# Reshaping a nanobody's interface with an Akkermansia thermonuclease family protein

The target is a thermonuclease family protein from Akkermansia, possibly a single domain of it. The site consists mostly of β-strands and a connecting loop, and the binder is a nanobody.

Target sequence: MAFAESIRGVVINVIDGDTVILLEKTPEQMRTHRIRLEGIDAPERGQDGYEGAKKYLEKLIWGETVTVRYTENDRYGRILGEIWHGKMFVNEEMVKEGWAWIYKNFWNLYT

Starting nanobody: QVQLQESGGGLVQAGGSLRLSCAASGTISSIDPMGWYRQAPGKQREWVAGIFSGVGAEYADFVKGRFTISRDNAKNTVFLQMNSLKPEDTAVYYCNRISPSGETGETPWGKGTQVTVSS

Modelled complex:
């Protein structure tokens, strides 16, 4: 099994084309998480396509409830995860629409 | 040092309204996400509503439509307008900052404000 955890929450901010802030709500607590879309790379600030990728991801999930599946955090404390909006695999959607590309170690997951 | 002062609670009949206030002091800024929580006797504290600069507000399913969270950034104050109150809303209500995962310091809870809804 490639995953061990999942979080369901609302996307309350889109930082760029591969990073979002998720609000997790449990019965007792609200907590935010920084989510990095695993396996893809989007343009960084100052690169061509930065605003377009950011806005496209906003169109897909900003303000929406999503499920994030993950196994690890990176060294900066971000969850490295797959974002699912219903049946839509958001990481893949960003690649299919030309706003992001597959990170080299993840070719089998997306191809 | 951060302090949270809740006020506006009281005794009200079912169907009534109350407006809760949460004055924040110290290092809480007007852009920090803020939330309301409640705790009834013998139960765990549960979240009620949250307010965020980007998305607006989120509500627990059980209170959605009856309560409205808002904030006055100039006064660093958060409000909870509570309408159509029910006996099951009886609890002590608390506000607090909504923390990011992995944050090492916790903002202490205030004393809360009692809301009692009679049938």
């Amino acid at each position: 099994m490639a995953f061990a955890e999942s979080i369901r929450g609302v996307v309350i901010n889109v930082i760029d084309g591969d990073t979002v802030i998720l609000l997790e709500k449990t019965p007792e607590q609200m907590r935010t998480h920084r989510i990095r879309l695993e396996g893809i790379d989007a343009p960084e600030r100052g690169q061509d396509g930065y605003e377009g990728a950011k806005k496209y991801l906003e169109k897909l999930i900003w303000g929406e409830t999503v499920t994030v599946r993950y196994t690890e955090n990176d060294r900066y404390g971000r969850i490295l995860g797959e974002i699912w909006h219903g049946k839509m695999f958001v990481n893949e959607e960003m690649v299919k629409e030309g706003w992001a590309w597959i990170y080299k170690n993840f070719w089998n997951l997306y191809t | 040092q951060v302090q949270l002062q809740e006020s506006g609670g009281g005794l009200v009949q079912a169907g009534g309204s109350l407006r809760l206030s949460c004055a924040a002091s110290g290092t809480i800024s007007s852009i920090d996400p803020m939330g309301w929580y409640r705790q009834a006797p013998g139960k765990q504290r549960e979240w009620v509503a949250g307010i965020f600069s980007g998305v607006g507000a989120e509500y627990a399913d059980f209170v959605k439509g009856r309560f409205t969270i808002s904030r006055d950034n100039a006064k660093n104050t958060v409000f909870l307008q509570m309408n159509s109150l029910k006996p099951e809303d009886t609890a002590v209500y608390y506000c607090n900052r909504i923390s990011p995962s992995g944050e090492t310091g916790e903002t202490p809870w205030g004393k809360g404000t009692q809301v009692t809804v009679s049938s």

All structures and effects on binding here are a computer model's judgments, not measurements. Residues are numbered sequentially along each chain, without an antibody numbering scheme.

At the start, the nanobody's framework residues Y37 and W47 rest on target M30, and W47 also hydrogen-bonds to the target backbone at T26 and P27. In CDR2, binder F52 and V55 meet target I12, while binder E58 forms a salt bridge with target K25. CDR3 runs beside the target strand from M30 to H33. Each variant carries substitutions in the nanobody and is compared with the baseline, the best design so far.

## CDR3 along the target strand, and the margins of CDR2

S99I replaces a CDR3 serine whose backbone hydrogen-bonds to that of target T32. Against the target, the S99I form is predicted to perform worse than the baseline. It yields no reliable pose, so its contacts are unknown. Isoleucine has the same backbone groups to offer, which suggests that the side chain matters indirectly.

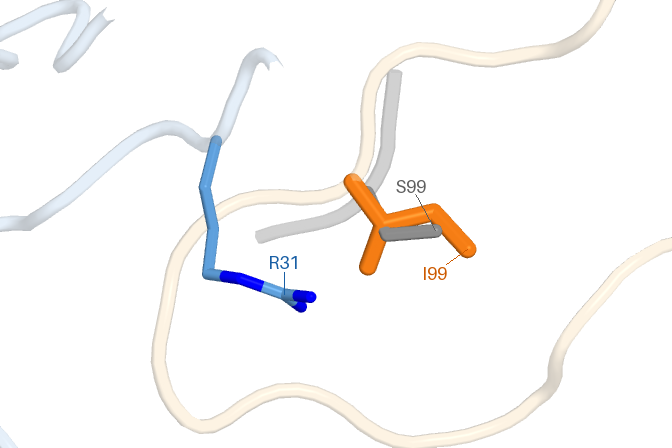
S99I laid onto the earlier pose near target R31, with the old side chain gray, the new one orange and target residues blue. Throughout, dashed lines are the polar contacts of just the one model drawn; some don't hold up in repeat predictions, and the text doesn't count them.

G50S/S99M puts methionine at the same position and adds a side chain to binder G50, which grazes target M30. Compared with the baseline, predicted binding is weaker. The complex cannot be placed with confidence, and either substitution could be responsible.

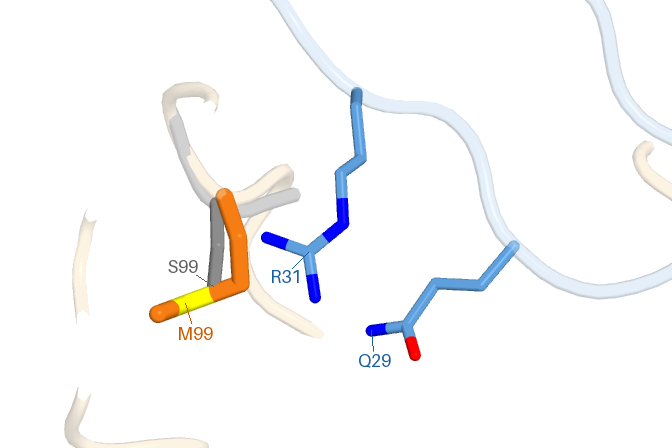
S99M beside target Q29 and R31.

G54T/P100V changes two residues at the rim: binder G54 brushes target W62, and binder P100 brushes target R31 and T32. The variant shows poorer computed binding, with no dependable pose. Glycine permits unusual backbone angles and proline restricts them, so losing either might reshape a loop.

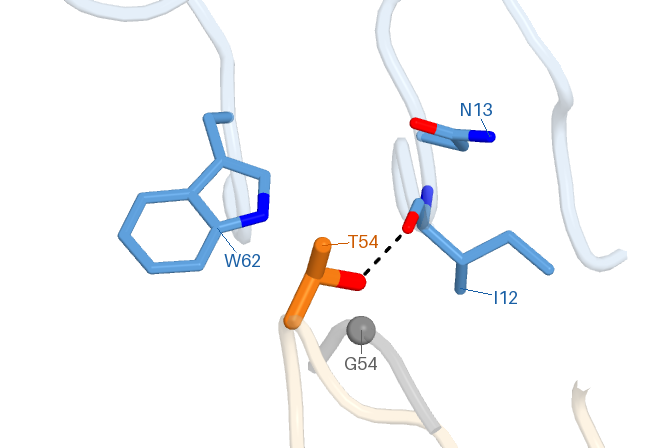
G54T with target I12, N13 and W62.

I98L alters the CDR3 isoleucine that lies against target M30. The variant is expected to bind less strongly than the baseline, and its position on the target is uncertain. Leucine has the same volume but branches farther from the backbone, so shape may matter here as well as hydrophobicity.

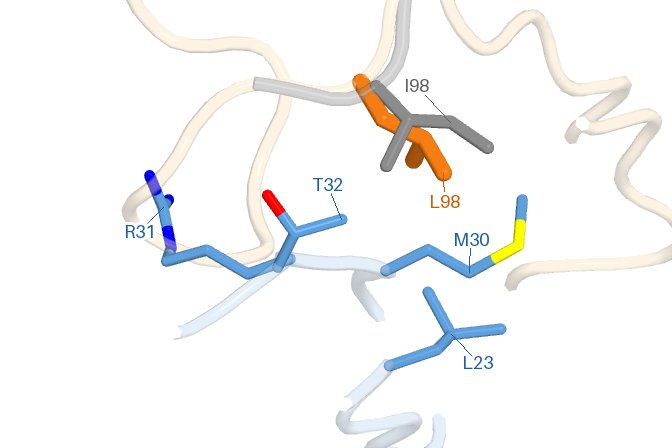
I98L laid onto the earlier pose, with target L23, M30, R31 and T32.

I98F gives an aromatic ring to that same partner of target M30. This form performs worse than the baseline in the prediction. No trustworthy contacts emerge, but a large, rigid ring plausibly needs more room than is available beside the target strand.

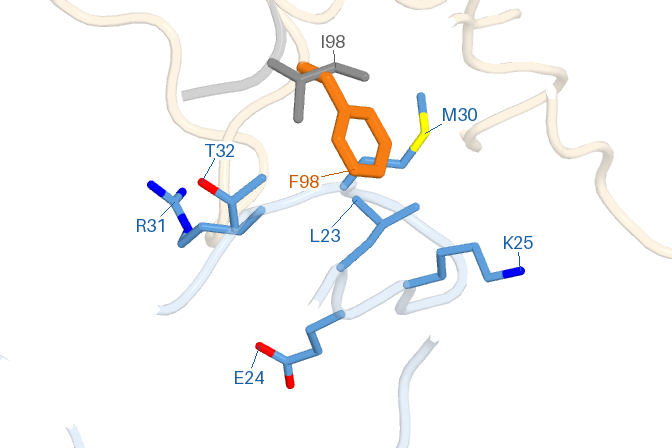
I98F laid onto the earlier pose, with target L23 to K25 and M30 to T32.

S101G removes the side chain from a well-connected serine, which touches target R31 and H33 and hydrogen-bonds to both H33 and the T32 backbone. Versus the baseline, modelled binding is weaker. The pose is unresolved, though the likely costs are a missing hydroxyl and a looser backbone.

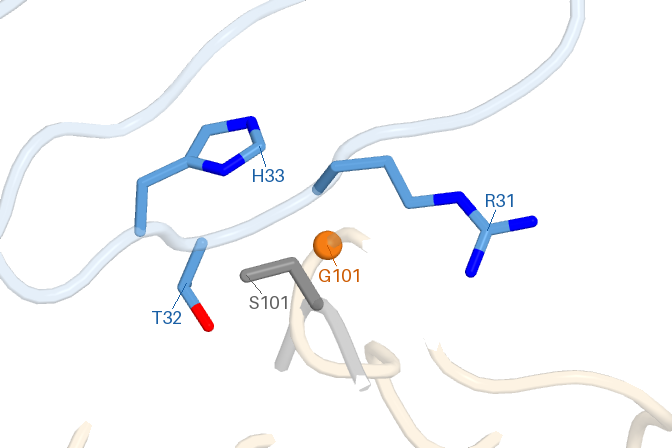
S101G facing target R31, T32 and H33.

G54E/S101T puts an acid at the glycine bordering target W62 and adds a methyl group to the serine bonded to target T32 and H33. The variant shows poorer predicted binding and no settled pose. Threonine keeps a hydroxyl but may crowd the strand, although its effect cannot be separated from the glutamate's.

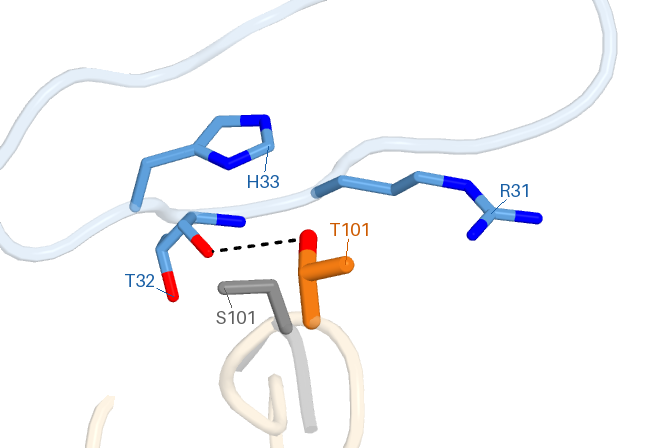
S101T facing target R31, T32 and H33.

G54V changes only the glycine that skims target W62. The variant is predicted to bind less strongly, and its contacts cannot be read reliably. All three variants replacing this glycine fall behind, consistent with a turn that needs its small size or flexibility, though only this one tests the position alone.

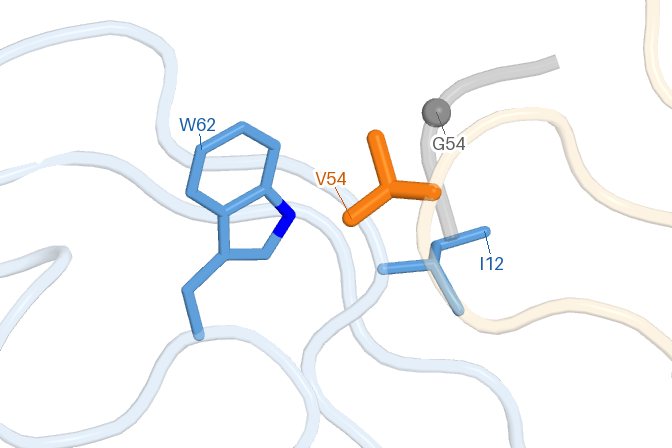
G54V near target I12 and W62.

P100F exchanges the proline in light contact with target R31 and T32 for phenylalanine. Against the target, this form is computed to do worse than the baseline. No clear pose results. Proline may serve mainly to orient its two neighbours, both of which bond to the target backbone.

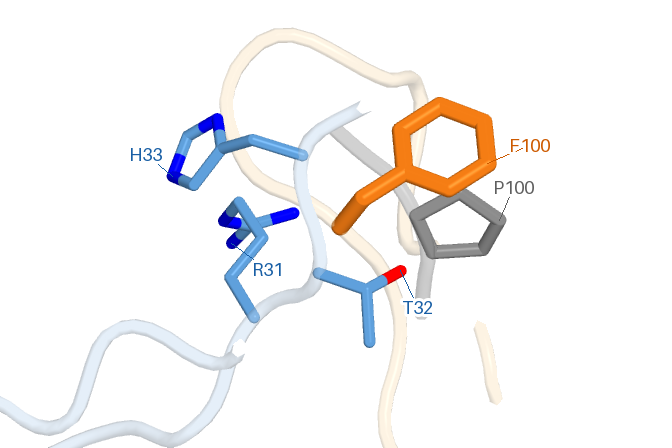
P100F laid onto the earlier pose, with target R31, T32 and H33.

I98V trims one carbon from the isoleucine resting on target M30. Relative to the baseline, predicted binding is stronger. Binder V98 keeps that contact and adds one with target R31. Unlike leucine and phenylalanine, valine retains isoleucine's branch next to the backbone, and its smaller size may let CDR3 settle closer. I98V becomes the baseline.

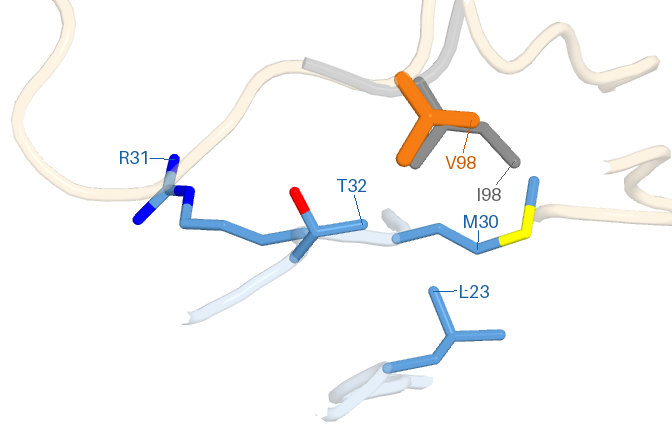
I98V among target L23, M30, R31 and T32.

S99G, made on this new baseline, strips the side chain from the serine paired with the backbone of target T32. The variant shows far poorer modelled binding and has no credible pose. Glycine can form the same hydrogen bond, but its flexibility probably makes an extended, strand-like shape harder to hold.

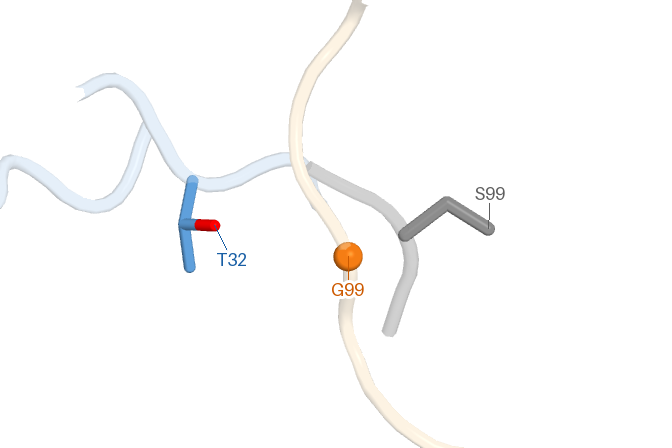
S99G opposite target T32.

S101N puts an amide in place of the serine that touches target R31 and hydrogen-bonds to target T32 and H33. The variant is expected to bind far less strongly, with its placement left in doubt. Together with the glycine and threonine variants, this suggests that the site suits a small hydroxyl at serine's reach, and that polarity alone is insufficient.

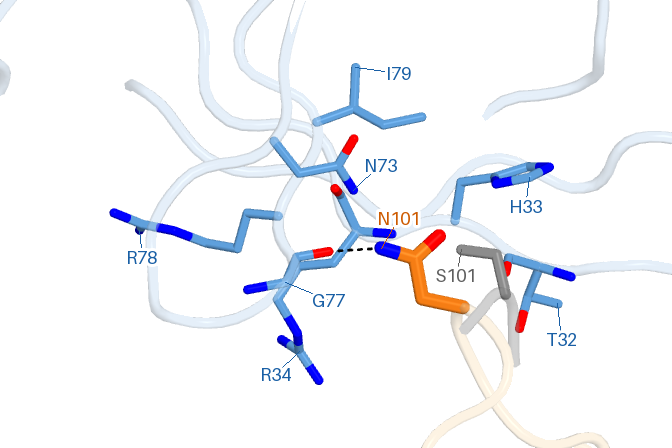
S101N with target residues including T32, H33, R34 and R78.

## The tip of CDR2, with accompanying CDR3 positions

V55W enlarges a CDR2 valine that, in the current baseline, leans on target W62. Against the target, the V55W form is predicted to perform better than the baseline. The new ring spans target V10, I12, W62 and G63. Elsewhere, binder W47 gains contact with target Q29, and binder F52 with target M30. A broad ring probably shields more of this largely nonpolar patch from water than valine can. The baseline is now V55W/I98V.

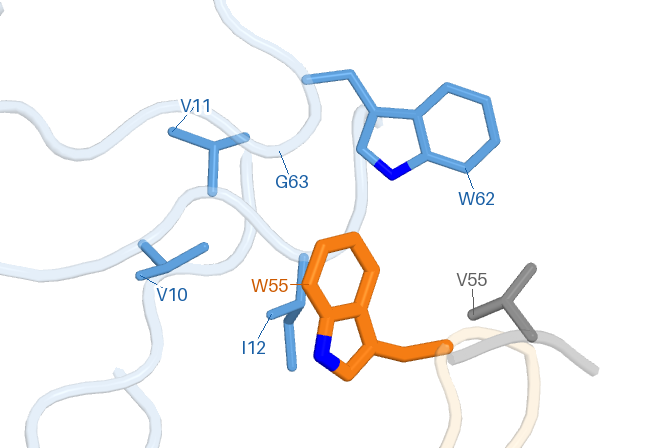
V55W with target V10, V11, I12, W62 and G63.

W55I/T107D swaps the tryptophan on that patch for isoleucine and places an acid at binder T107, a CDR3 residue with no lasting target contact. Next to the baseline, computed binding is far weaker, and no firm pose emerges. Losing the ring's coverage is a plausible cause, but the aspartate could also disturb CDR3.

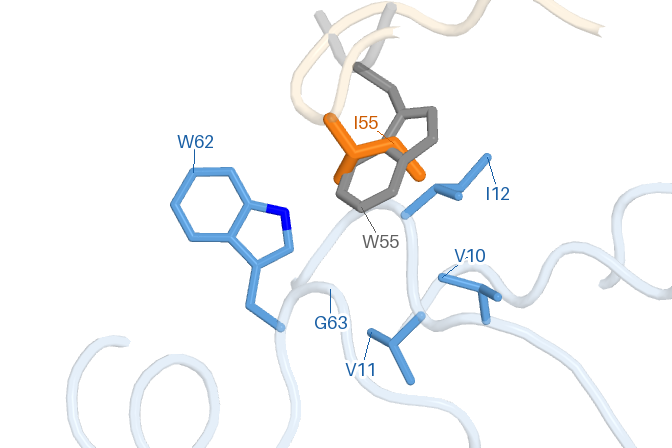
W55I with target V10, V11, I12, W62 and G63.

W55Y/S99Q offers the same patch a tyrosine and lengthens binder S99, which in this baseline only brushes target R31 and T32. The variant shows better predicted binding. Binder Y55 covers target V10, I12 and W62, and binder Q99 restores the backbone hydrogen bond with target T32. The contact with target G63 goes, as does that between binder F52 and target M30. Tyrosine may preserve enough packing while strand pairing improves, but neither substitution can be credited alone. Both carry forward, making the baseline V55Y/I98V/S99Q.

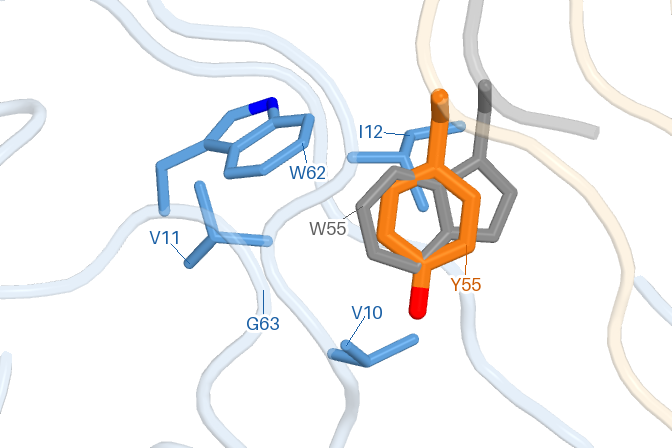
W55Y with target V10, V11, I12, W62 and G63.

## Around target M30, and back to CDR2 and CDR3

G35T adds a side chain to a CDR1 glycine that only just reaches target M30. The variant is predicted to bind less strongly than the baseline. Binder T35 and F52 now press on target M30, but binder Y37 shifts from it to target Q29, and binder E58 loses contact with target L23. Threonine seems to compete for space around the methionine, so the new contacts come at the expense of existing ones.

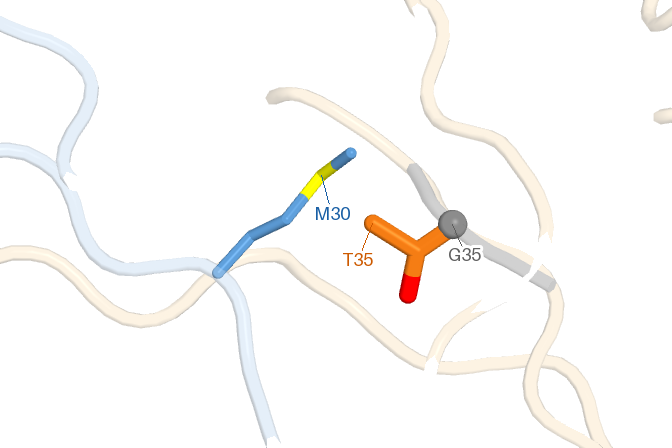
G35T beside target M30.

Y55Q replaces the ring lying across target V10, I12 and W62 with a flexible amide. This form performs far worse than the baseline in the prediction. Binder Q55 makes no persistent contact with the target. Glutamine probably lacks the broad nonpolar face that both tyrosine and tryptophan present to this patch.

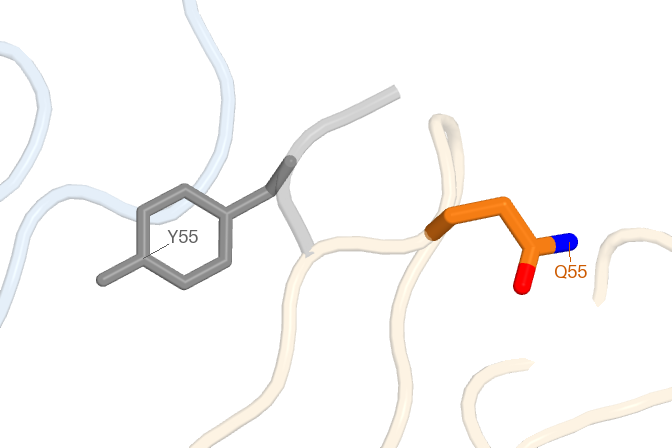
Y55Q, with the earlier binder laid onto the variant's pose.

Q99Y puts a ring in place of the glutamine whose backbone pairs with target T32. Versus the baseline, predicted binding is about equivalent, and glutamine stays. Binder Y99 keeps the pairing, while binder S101 loses one hydrogen bond to the backbone of target T32. Bulk is evidently tolerated in this setting, and the contacts do not explain why isoleucine fares worse here in the starting design.

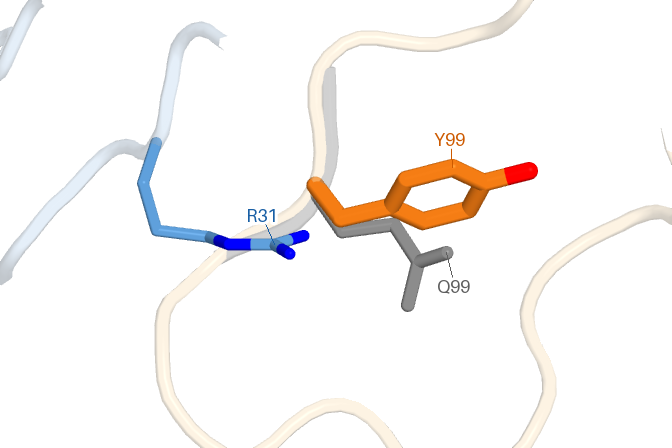
Q99Y near target R31.

## What the target wants from a binder

The best design overall is V55Y/I98V/S99Q, which has a confidently modelled interface and is predicted to bind far better than the starting nanobody.

Final sequence: QVQLQESGGGLVQAGGSLRLSCAASGTISSIDPMGWYRQAPGKQREWVAGIFSGYGAEYADFVKGRFTISRDNAKNTVFLQMNSLKPEDTAVYYCNRVQPSGETGETPWGKGTQVTVSS

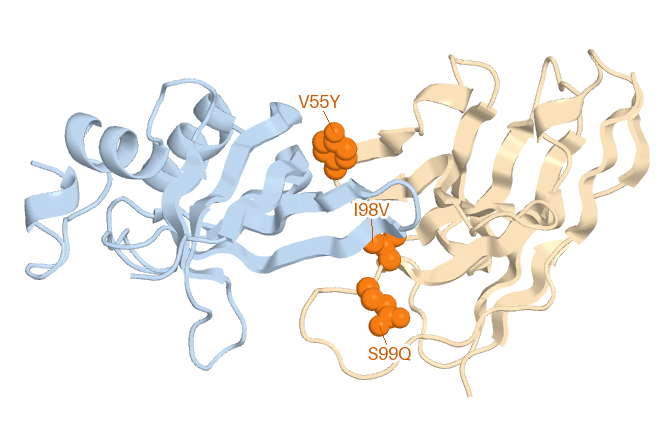
The whole final complex, with the target pale blue, the binder pale orange and side chains that differ from the start as orange spheres.

The predictions favor an aromatic ring at binder position 55, either tyrosine or tryptophan, over target V10, I12 and W62. Along the target strand, they favor a compact valine at binder position 98 against target M30 and R31, backbone pairing from binder positions 99 and 101 to target T32, and serine at 101 to bond with target H33. Glutamine and tyrosine serve about equally at 99.

The rest of the interface is carried by residues that are never varied, so their alternatives remain unknown. Binder Y37 and W47 hold target M30, W47 also grips the target from K25 to P27, and binder Q44 touches target E28. Binder F52 covers target I12 and L23, and binder E58 pairs its charge with target K25.

On the binder, the predictions argue against glutamine at 55, leucine or phenylalanine at 98, glycine or isoleucine at 99, and glycine or asparagine at 101. They also favor keeping G35, G54 and P100, which make little contact themselves but probably provide the space and loop shape that their neighbours need.